How does an antibody hold a surface that is greasy in one spot and charged in the next? That is the problem posed by this site on a phage tail protein. Ile28, Leu32, Ile49 and Ile65 want to be buried against nonpolar partners, while Glu27 and Glu31 carry negative charge, Lys39 and Lys57 carry positive charge, and Pro34 and His35 offer flatter surfaces.

Target, phage tail protein: MQVYAQQNDNLDAILYRHFGRSEGLLEITCELNPHLMDKPIIPIGTPVILPDADTEKISVANDTIQLWS

Two chains, heavy and light, share the work, and the starting antibody is the first baseline. Residues are numbered sequentially along each chain, not by an antibody scheme. The structures and binding effects described here are all computed, not measured in any experiment.

Starting antibody, heavy (VH) and light (VL): VH: QVQLVQSGAEVRKPGASVKVSCKASGDSFSNYVFSWVRQAPGQGLEWMGSIIVIYDVTAYAQKFQGRVTITADESTSTAYMELSSLRSEDTAIYYCARHKRGRGWLDSWGKGTLVTVSS VL: DIQMTQSPSTLSASIGDRVTITCRASEGIDDFLAWYQQKPGKAPKLLIYKASNLQSGAPSRFSGSGSGTDFTLTISSLQPDDFATYYCQQFYTILRTFGGGTKLEIK

The two are predicted to dock like this:
């Protein structure tokens, strides 16, 4: 699913607006959009690819991964 | 980690499906993103899709949406690509490639799997 | 989607020449571009990542530059081993696209 950044968006705001949370979704969304990792403010109109469906499954896997590196 | 071992060459008729495997050696399979890239004879490289293994999340090129399915099996450290409704123009070498999460550039490639579609 | 246009499609050059290959993105991709080298019958091999970083093991005569929409791959002094096809690829998003390739031939 692709959306567009609004004025003064950061990734947290975009995720909260579309999923009702950003926790557990930031890392996956950065993998879908490598260019967003270093952008505290995302320019208006920037296309952003969001993860599809099953956000609960993604949250669990994300917690597990953070412990290994 | 250097070794991506792909399954052998396949021959199919138009309308069939094919499933190609890509086995990664070593540990940390879930820390990778696997991509499938094809190359028709005499042609350039074409990205088909990727799987972010740990999240079981896929992204596909629009051209292949609805015909391609990419999966991963963590227990066998193997990524798969299945292409359905095959046509003669799907004759190509199919490469798997991967990168660690957080990177994005394809630093490790399999040797490719030739898929021939002939009537 | 982000289209990548490579030029030239074929380039003839002599050993010792300085060679420049270009890649243009249809949209700004910052520095999220990679270059790959492919020899006949072989898989592609990463050469440059993030526009300008030389992959470990790649010869120092290769360099990459550019940001935004216009990128170049340069070979400072062409060697026999460099005759291959070169591809650029954007990784600005997960939806990757390759350039059409540049075949570098011996003159």
């Amino acid at each position: 699913m692709q959306v567009y950044a609004q004025q003064n968006d950061n990734l947290d705001a975009i995720l909260y607006r579309h999923f009702g949370r950003s926790e557990g979704l930031l890392e996956i969304t950065c993998e879908l959009n490598p260019h967003l990792m270093d952008k505290p403010i995302i320019p208006i109109g920037t296309p952003v690819i969001l993860p599809d469906a099953d956000t609960e499954k993604i949250s669990v896997a994300n917690d597990t991964i953070q412990l290994w590196s | 980690q250097v070794q991506l071992v792909q399954s052998g060459a396949e021959v199919r008729k138009p309308g069939a499906s094919v499933k190609v495997s890509c086995k990664a050696s070593g540990d940390s399979f879930s820390n990778y993103v696997f991509s499938w890239v094809r190359q028709a004879p005499g042609q350039g490289l074409e990205w088909m899709g990727s799987i972010i293994v740990i999240y079981d999340v896929t992204a596909y090129a629009q051209k292949f949406q609805g015909r391609v399915t990419i999966t991963a099996d963590e227990s066998t450290s193997t990524a798969y690509m299945e292409l359905s409704s095959l046509r003669s123009e799907d004759t190509a070498i199919y490469y798997c490639a991967r990168h660690k999460r957080g990177r994005g550039w394809l630093d490790s490639w399999g040797k490719g799997t030739l898929v021939t579609v002939s009537s | 989607d982000i289209q990548m246009t490579q030029s030239p499609s074929t380039l003839s050059a002599s050993i010792g020449d300085r060679v420049t290959i270009t890649c243009r993105a249809s949209e700004g991709i910052d520095d999220f571009l990679a270059w790959y080298q492919q020899k006949p019958g072989k898989a592609p091999k990463l050469l440059i990542y993030k526009a300008s970083n030389l992959q470990s093991g790649a010869p120092s005569r290769f360099s990459g530059s550019g940001s935004g929409t216009d990128f170049t791959l340069t070979i400072s002094s062409l060697q026999p081993d460099d005759f291959a096809t070169y591809y650029c690829q954007q990784f600005y998003t997960i939806l990757r696209t390759f350039g059409g390739g540049t075949k570098l031939e011996i003159k």

Q: In the second heavy loop, CDR-H2, Ile54 packs on target Ile65 and Val57 packs on target Ile28. What follows from heavy Ile54 to Asp together with heavy Val57 to Met?

A: This mutant is expected to be a weaker binder, so the baseline stays. Met57 reaches Ile28, Leu32, Pro51 and Asp52, but Asp54 gives up Ile65 for a backbone hydrogen bond to Lys57. Placing a charge where a greasy side chain sat is a likely cost.

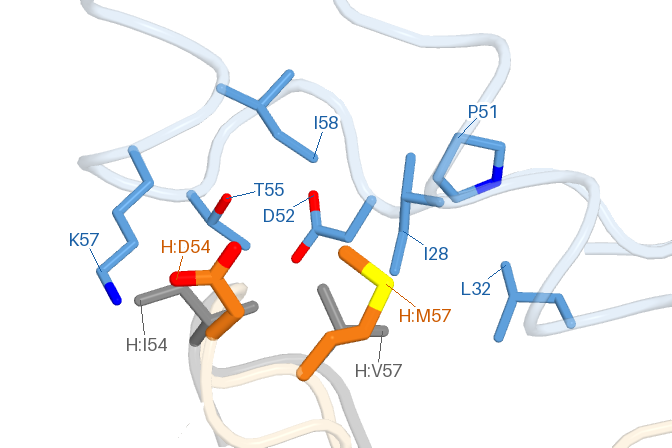
Heavy Val57 to Met and Ile54 to Asp near target Ile28, Leu32, Asp52 and Lys57, with old side chains gray, new ones orange and target residues blue. These views use one predicted model apiece and draw its polar contacts as dashes; the text follows the consensus of the predictions, so the two can differ.

Q: Heavy Tyr55, also in CDR-H2, hydrogen-bonds to Glu27 and Asn62 and packs on Ile28, Ile58, Ala61 and Ile65. Light Phe32, in CDR-L1, packs on Pro34 and His35. What if Tyr55 becomes Leu and Phe32 becomes Asn?

A: Binding is predicted to weaken greatly, and the baseline is kept. The model finds no dependable placement for the mutant, so its contacts cannot be read. Leu cannot replace the hydrogen bonds of the Tyr side chain, which may be part of the loss.

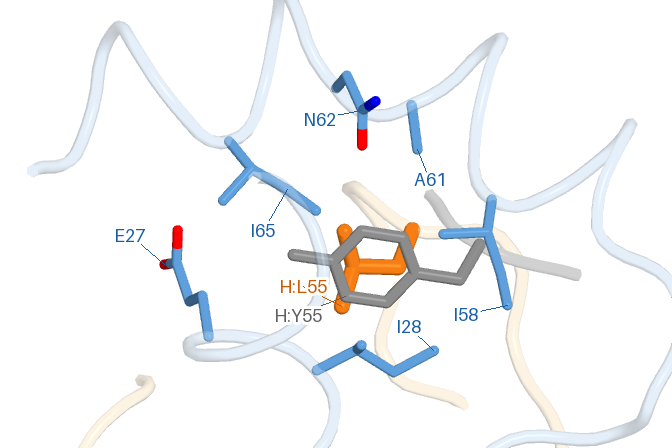
Heavy Tyr55 to Leu beside target Glu27, Ile28, Ile58, Ala61, Asn62 and Ile65.

Q: Heavy Asp56, in CDR-H2, forms a salt bridge with Lys57. Light Phe91, in CDR-L3, only grazes Pro34. What do heavy Asp56 to Gly and light Phe91 to Leu do?

A: The pair is predicted to weaken binding, and neither replacement is carried forward. Gly56 has little contact with Lys57, and Leu91 grazes Pro34 much as Phe did. The lost charge pair is the more visible change, and probably matters.

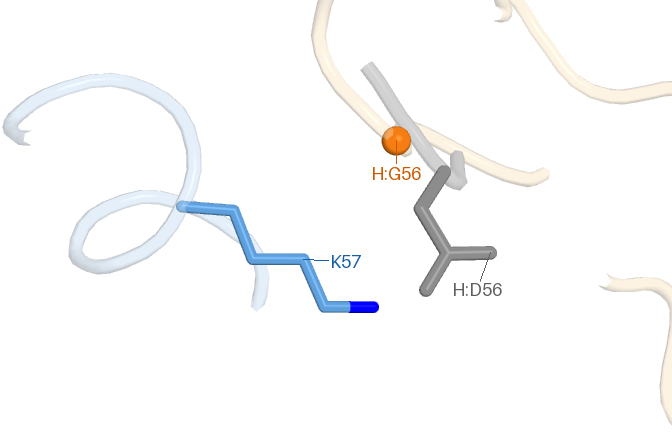
Heavy Asp56 to Gly beside target Lys57.

Q: In CDR-L3, light Thr93 packs on Ile49, while light Ile94 packs on Leu32 and shares a backbone-to-backbone hydrogen bond with it. How does the site take Thr93 to Ser and Ile94 to Lys?

A: This mutant is expected to be a far weaker binder, and the baseline holds. No trustworthy interface emerges from the model. A charged Lys is a poor match for greasy Leu32, which may explain some of the drop.

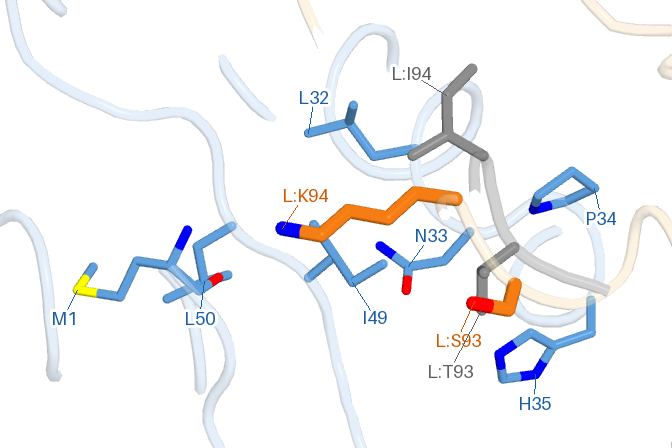
Light Ile94 to Lys and Thr93 to Ser, laid onto the baseline's pose, near target Leu32, His35 and Ile49.

Q: Light Phe32 rests on Pro34 and His35, and light Tyr92, in CDR-L3, packs on His35 and hydrogen-bonds to it. Suppose both become Asn?

A: Predicted binding is about the same, so the baseline is left alone. Asn32 has only slight contact with Pro34 and His35, yet Asn92 still packs on His35 and has a backbone-to-backbone hydrogen bond with it. That retained contact may cushion the loss of two aromatic rings.

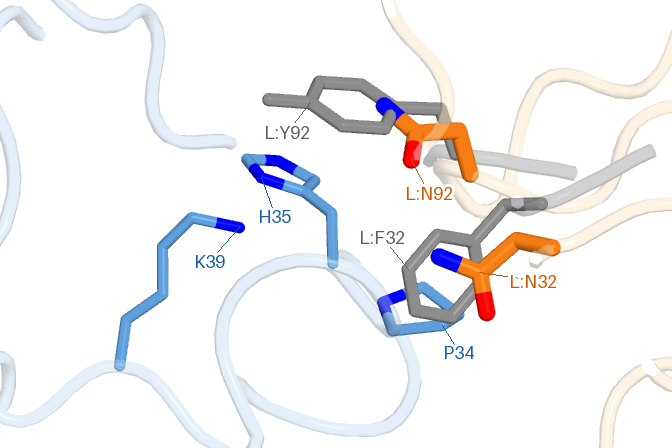
Light Tyr92 to Asn and Phe32 to Asn near target Pro34, His35 and Lys39.

Q: Return to heavy Tyr55, with its hydrogen bonds to Glu27 and Asn62 and its greasy neighbors. Heavy Gly102, in CDR-H3, makes a backbone hydrogen bond to Glu31. What if both become Asp?

A: A much weaker binder is expected, and the baseline is unchanged. The predicted complex is too uncertain to show new contacts. Both replacements add negative charge near Glu27 and Glu31, so repulsion is a reasonable suspicion.

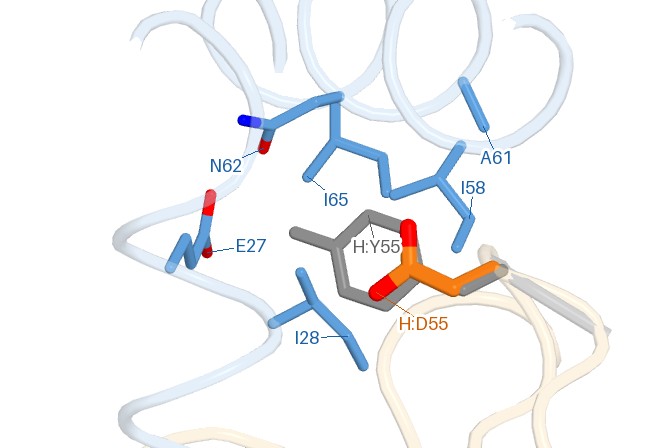
Heavy Tyr55 to Asp, laid onto the baseline's pose, near target Glu27, Ile28, Ile58, Ala61, Asn62 and Ile65.

Q: Now heavy Gly102, bonded through its backbone to Glu31, becomes Pro, and light Tyr92, packed on His35 and hydrogen-bonded to it, becomes Glu. What happens?

A: The double replacement is predicted to weaken binding severely, and the baseline survives. Again the model offers no settled interface. Pro has no backbone N–H to give to a hydrogen bond, a possible handicap at 102, but the two effects cannot be separated.

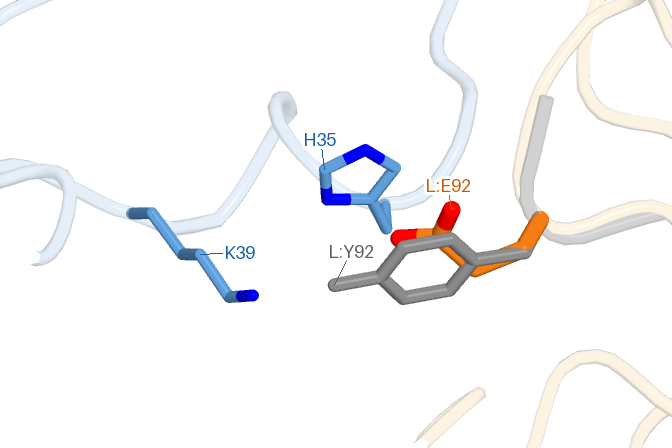
Light Tyr92 to Glu, laid onto the baseline's pose, near target His35 and Lys39.

Q: Can the light chain take more bulk and charge? Phe32, on Pro34 and His35, becomes Arg, and Thr93, on Ile49, becomes Trp.

A: Far weaker binding is predicted, and both replacements are dropped. The mutant's arrangement on the target is unresolved. Trp is much larger than Thr and may not fit, though Arg32 could equally be to blame.

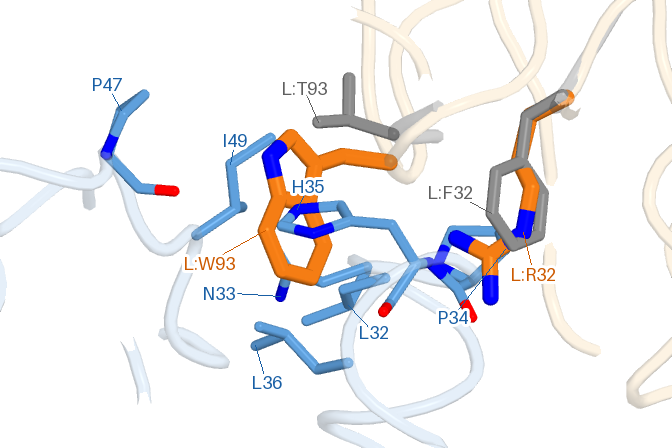
Light Thr93 to Trp and Phe32 to Arg, laid onto the baseline's pose, near target Pro34, His35, Pro47 and Ile49.

Q: Heavy Arg101, in CDR-H3, forms a salt bridge with Glu27 and packs on Glu31 and Ile65. Light Ile94 packs on Leu32 and pairs with its backbone. What do heavy Arg101 to Val and light Ile94 to Tyr bring?

A: The mutant is expected to bind far more weakly, so the baseline remains. Its contacts cannot be modelled with confidence. Val carries no charge to answer Glu27, a likely part of the loss.

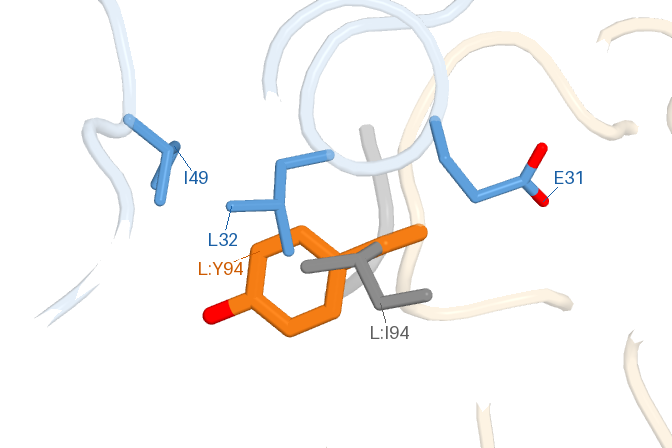
Light Ile94 to Tyr near target Glu31, Leu32 and Ile49.

Q: Light Thr93 packs on Ile49, while light Arg96, also in CDR-L3, has no lasting contact with the target. What if they become Met and Thr?

A: No real change in binding is predicted, and the baseline is retained. Met93 spreads over His35, Pro47 and Ile49, Thr96 still finds no steady contact, and light Tyr92 gains a backbone-to-backbone hydrogen bond with His35. Meanwhile heavy Arg101 loses its salt bridge with Glu27, so gains and losses may cancel.

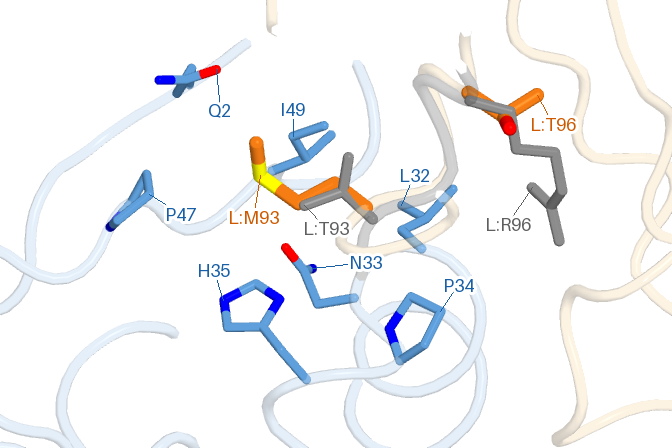
Light Thr93 to Met and Arg96 to Thr near target Leu32, His35, Pro47 and Ile49.

Q: Heavy Gly102 has only its backbone hydrogen bond to Glu31, and light Asp30, in CDR-L1, has a salt bridge with Lys39. What do heavy Gly102 to Phe and light Asp30 to Glu do?

A: This mutant is expected to be a stronger binder, and with both replacements it becomes the new baseline. Phe102 keeps the backbone hydrogen bond and packs on Glu27, Cys30, Glu31 and Met37. Glu30 keeps the salt bridge, while heavy Arg101 no longer packs on Glu31. The added aromatic surface is a plausible source of the gain, though the edits came together.

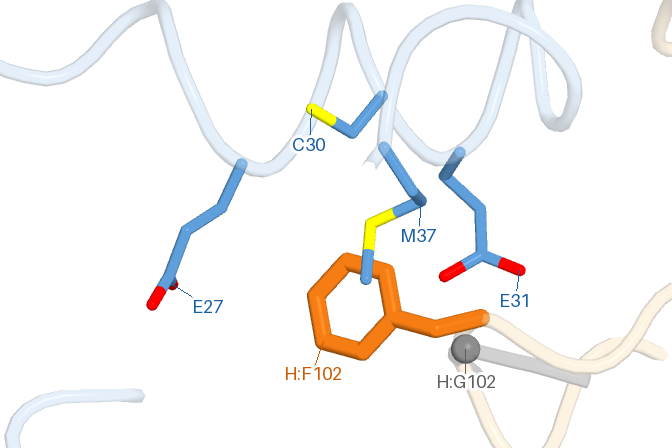
Heavy Gly102 to Phe near target Glu27, Cys30, Glu31 and Met37.

Q: In this baseline heavy Arg101 still pairs with Glu27, beside Phe102 with its packing and backbone hydrogen bond. What if Arg101 becomes Gln and Phe102 becomes Leu?

A: Binding is predicted to fall sharply, and the baseline keeps both residues. The model cannot place the mutant reliably. Gln is polar but uncharged, so the salt bridge to Glu27 is no longer possible, and Leu lacks an aromatic ring; either may contribute.

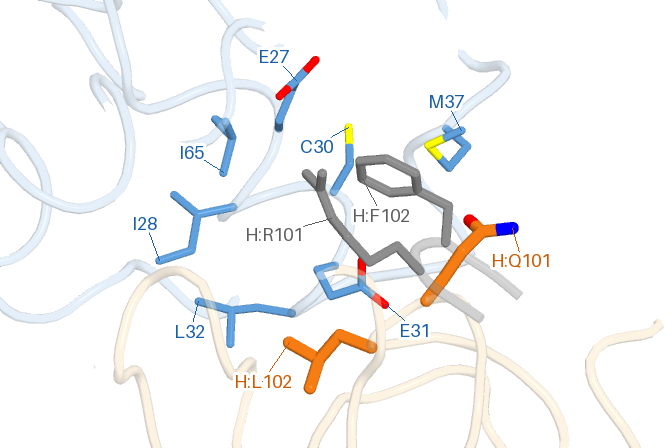
Heavy Phe102 to Leu and Arg101 to Gln, laid onto the baseline's pose, near target Glu27, Cys30, Glu31 and Met37.

Q: The same two residues, with the same contacts, now change differently: heavy Arg101 to Leu, and heavy Phe102 back to Gly. What then?

A: A weaker binder is expected, and the baseline stands. Leu101 packs on Glu31 but has no salt bridge. Gly102 keeps the backbone hydrogen bond and loses all the side-chain packing, and heavy Val33 also leaves Glu31. Lost charge and lost bulk may both contribute.

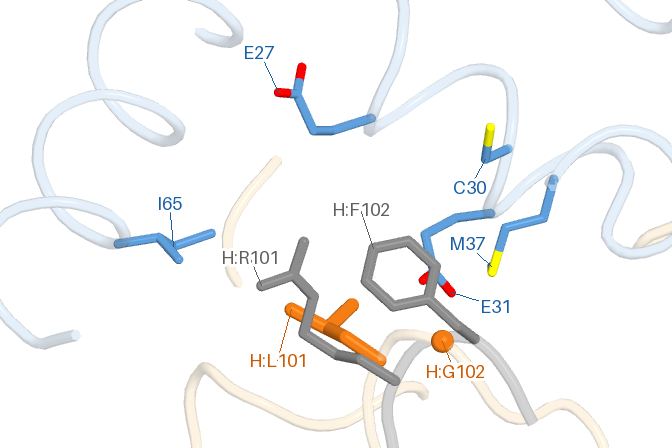
Heavy Phe102 to Gly and Arg101 to Leu near target Glu27, Cys30, Glu31, Met37 and Ile65.

Q: Heavy Ile54 now has only slight contact with Ala61, and light Leu95, in CDR-L3, packs on Ile49. What do heavy Ile54 to Met and light Leu95 to Gln change?

A: They are predicted to weaken binding, and the baseline is not updated. Met54 scarcely meets Lys57, and Gln95 holds nothing steadily. Heavy Glu74 gains a salt bridge with Lys57, but light Thr93 drops Ile49, heavy Val33 drops Glu31, and light Ile94 loses its backbone bond to Leu32. Polar Gln is probably a poor partner for Ile49.

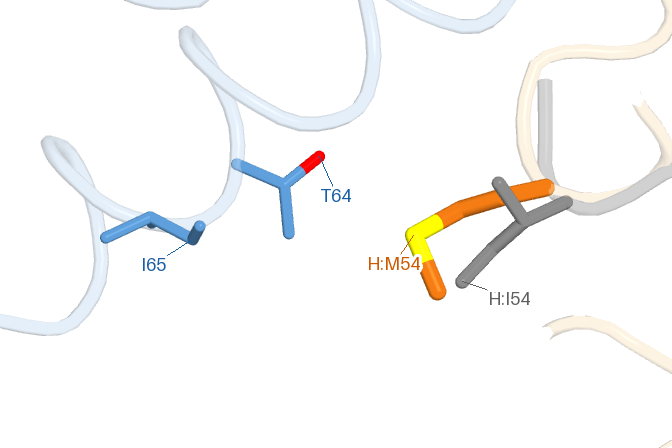
Heavy Ile54 to Met near target Thr64 and Ile65.

Q: Heavy Tyr55 in this baseline hydrogen-bonds to Glu27 and packs on Ile28, and light Tyr92 packs on His35. What if they become Leu and Phe?

A: The mutant is expected to be a weaker binder, and the baseline is kept. Leu55 still packs on Ile28 without the hydrogen bond. Phe92 packs on His35 and Pro47 and makes a backbone hydrogen bond to His35. The whole pose shifts, with heavy Arg101 gaining Glu31 and heavy Val57 losing Ile28, so the cause stays blurred.

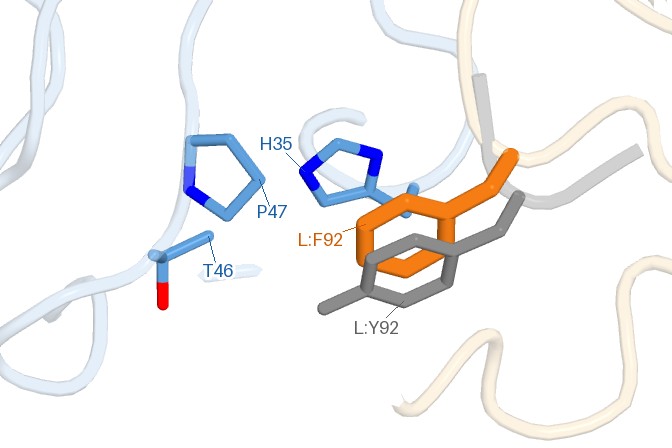
Light Tyr92 to Phe near target His35, Thr46 and Pro47.

Q: Two acids each face a lysine: heavy Asp56 pairs with Lys57, and light Glu30 pairs with Lys39. What do Asp56 to Glu and Glu30 to Phe do?

A: Much weaker binding is predicted, and the baseline keeps both acids. Glu56 preserves its salt bridge and packs on Lys57, and heavy Arg101 gains packing on Glu31. Phe30 packs on Lys39 but cannot pair with its charge. That may hurt, yet the contacts do not account for so large a fall.

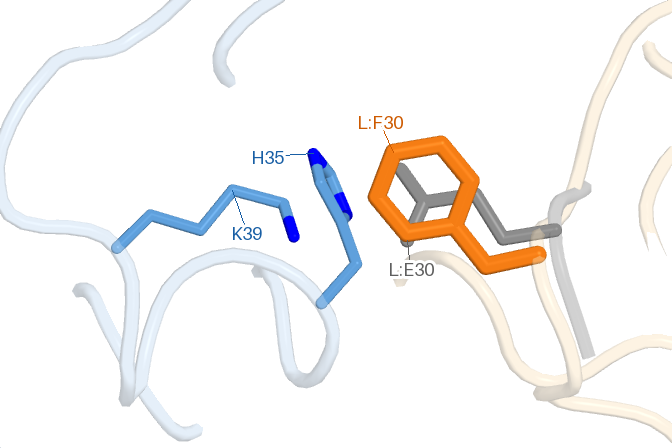
Light Glu30 to Phe near target His35 and Lys39.

Q: Heavy Val57 packs on Ile28, and light Thr93 packs on Ile49. What if Val57 becomes Trp and Thr93 becomes Asn?

A: The mutant is predicted to strengthen binding, and both replacements enter the new baseline. Trp57 packs on Ile28, Leu32 and Asp52, while Asn93 still packs on Ile49. The larger aromatic surface of Trp likely helps, though no mutant tests it alone.

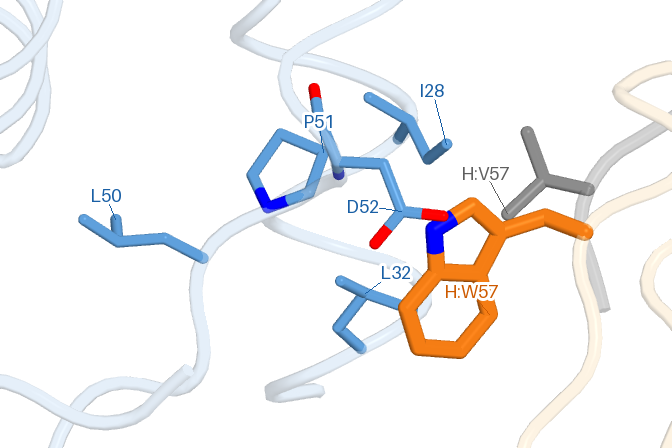
Heavy Val57 to Trp near target Ile28, Leu32, Leu50, Pro51 and Asp52.

Q: Heavy Val33, in CDR-H1, packs on Glu31, and heavy Phe102 packs on Glu27, Cys30, Glu31 and Met37, with a backbone hydrogen bond to Glu31. What follows from Val33 to Tyr and Phe102 to Thr?

A: A far weaker binder is expected, so the baseline is untouched. Tyr33 hydrogen-bonds to Glu31 and to its backbone, and light Ile94 gains Ile49. But Thr102 holds no steady contact, and heavy Ile52 leaves Glu31. Small, polar Thr probably cannot make up for the lost Phe packing.

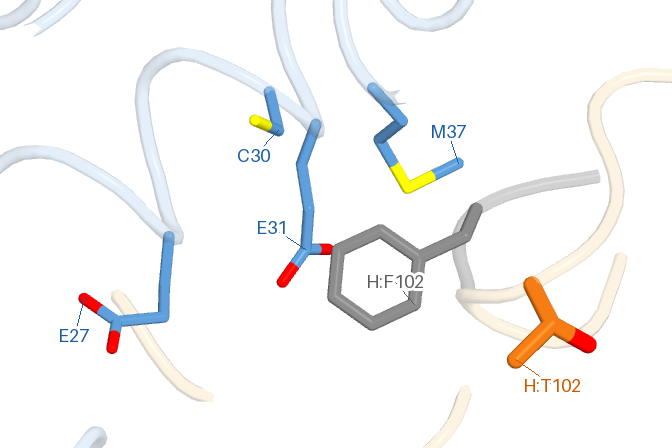
Heavy Phe102 to Thr near target Glu27, Cys30, Glu31 and Met37.

The best design overall is therefore the last baseline, with heavy Trp57 and Phe102 and light Glu30 and Asn93. It is predicted to bind far more strongly than the starting antibody, through an interface modelled with moderate confidence.

Final antibody, heavy (VH) and light (VL): VH: QVQLVQSGAEVRKPGASVKVSCKASGDSFSNYVFSWVRQAPGQGLEWMGSIIVIYDWTAYAQKFQGRVTITADESTSTAYMELSSLRSEDTAIYYCARHKRFRGWLDSWGKGTLVTVSS VL: DIQMTQSPSTLSASIGDRVTITCRASEGIEDFLAWYQQKPGKAPKLLIYKASNLQSGAPSRFSGSGSGTDFTLTISSLQPDDFATYYCQQFYNILRTFGGGTKLEIK

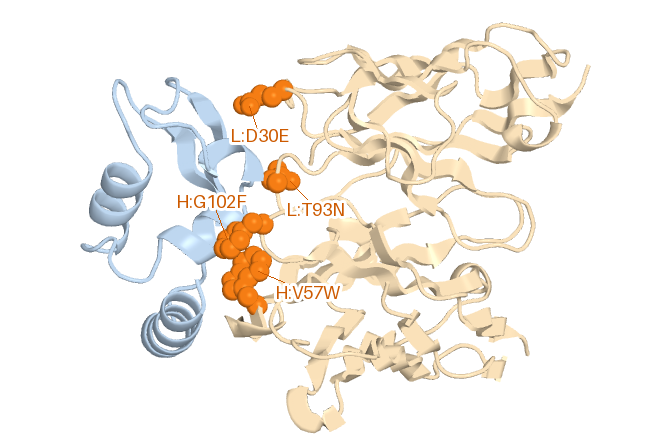
The whole final complex, with the target pale blue, the antibody pale orange, and the side chains that differ from the start as orange spheres.

What does this target want from a binder? The predictions favor a large aromatic at heavy 102, where Phe covers Glu27, Cys30, Glu31 and Met37; every mutant that puts Asp, Pro, Leu, Gly or Thr there fares worse than its baseline. They also favor Trp at heavy 57, against Ile28 and Leu32. Met there reaches similar residues, but was tried only alongside a charged Asp54.

Heavy Tyr55 is best kept, since Leu and Asp both accompany losses. Heavy Arg101 should stay positive to face Glu27 and Glu31. Acids suit heavy 56, opposite Lys57, and light 30, opposite Lys39. Greasy side chains suit heavy 54 and light 94 and 95, where the polar or charged replacements all come with weaker predicted binding.

Light 32 and 92 look more forgiving, since Asn at both changes little, but Arg at 32 and Glu at 92 appear in mutants that fare far worse. Light 93 accepts Met or Asn in some company, whereas Trp and Ser appear only in poor mutants. All of this comes from paired replacements, so each position's share remains an inference. The safest reading is to add aromatic surface at heavy 57 and 102, keep charges opposite their partners, and avoid putting charge into the greasy patches.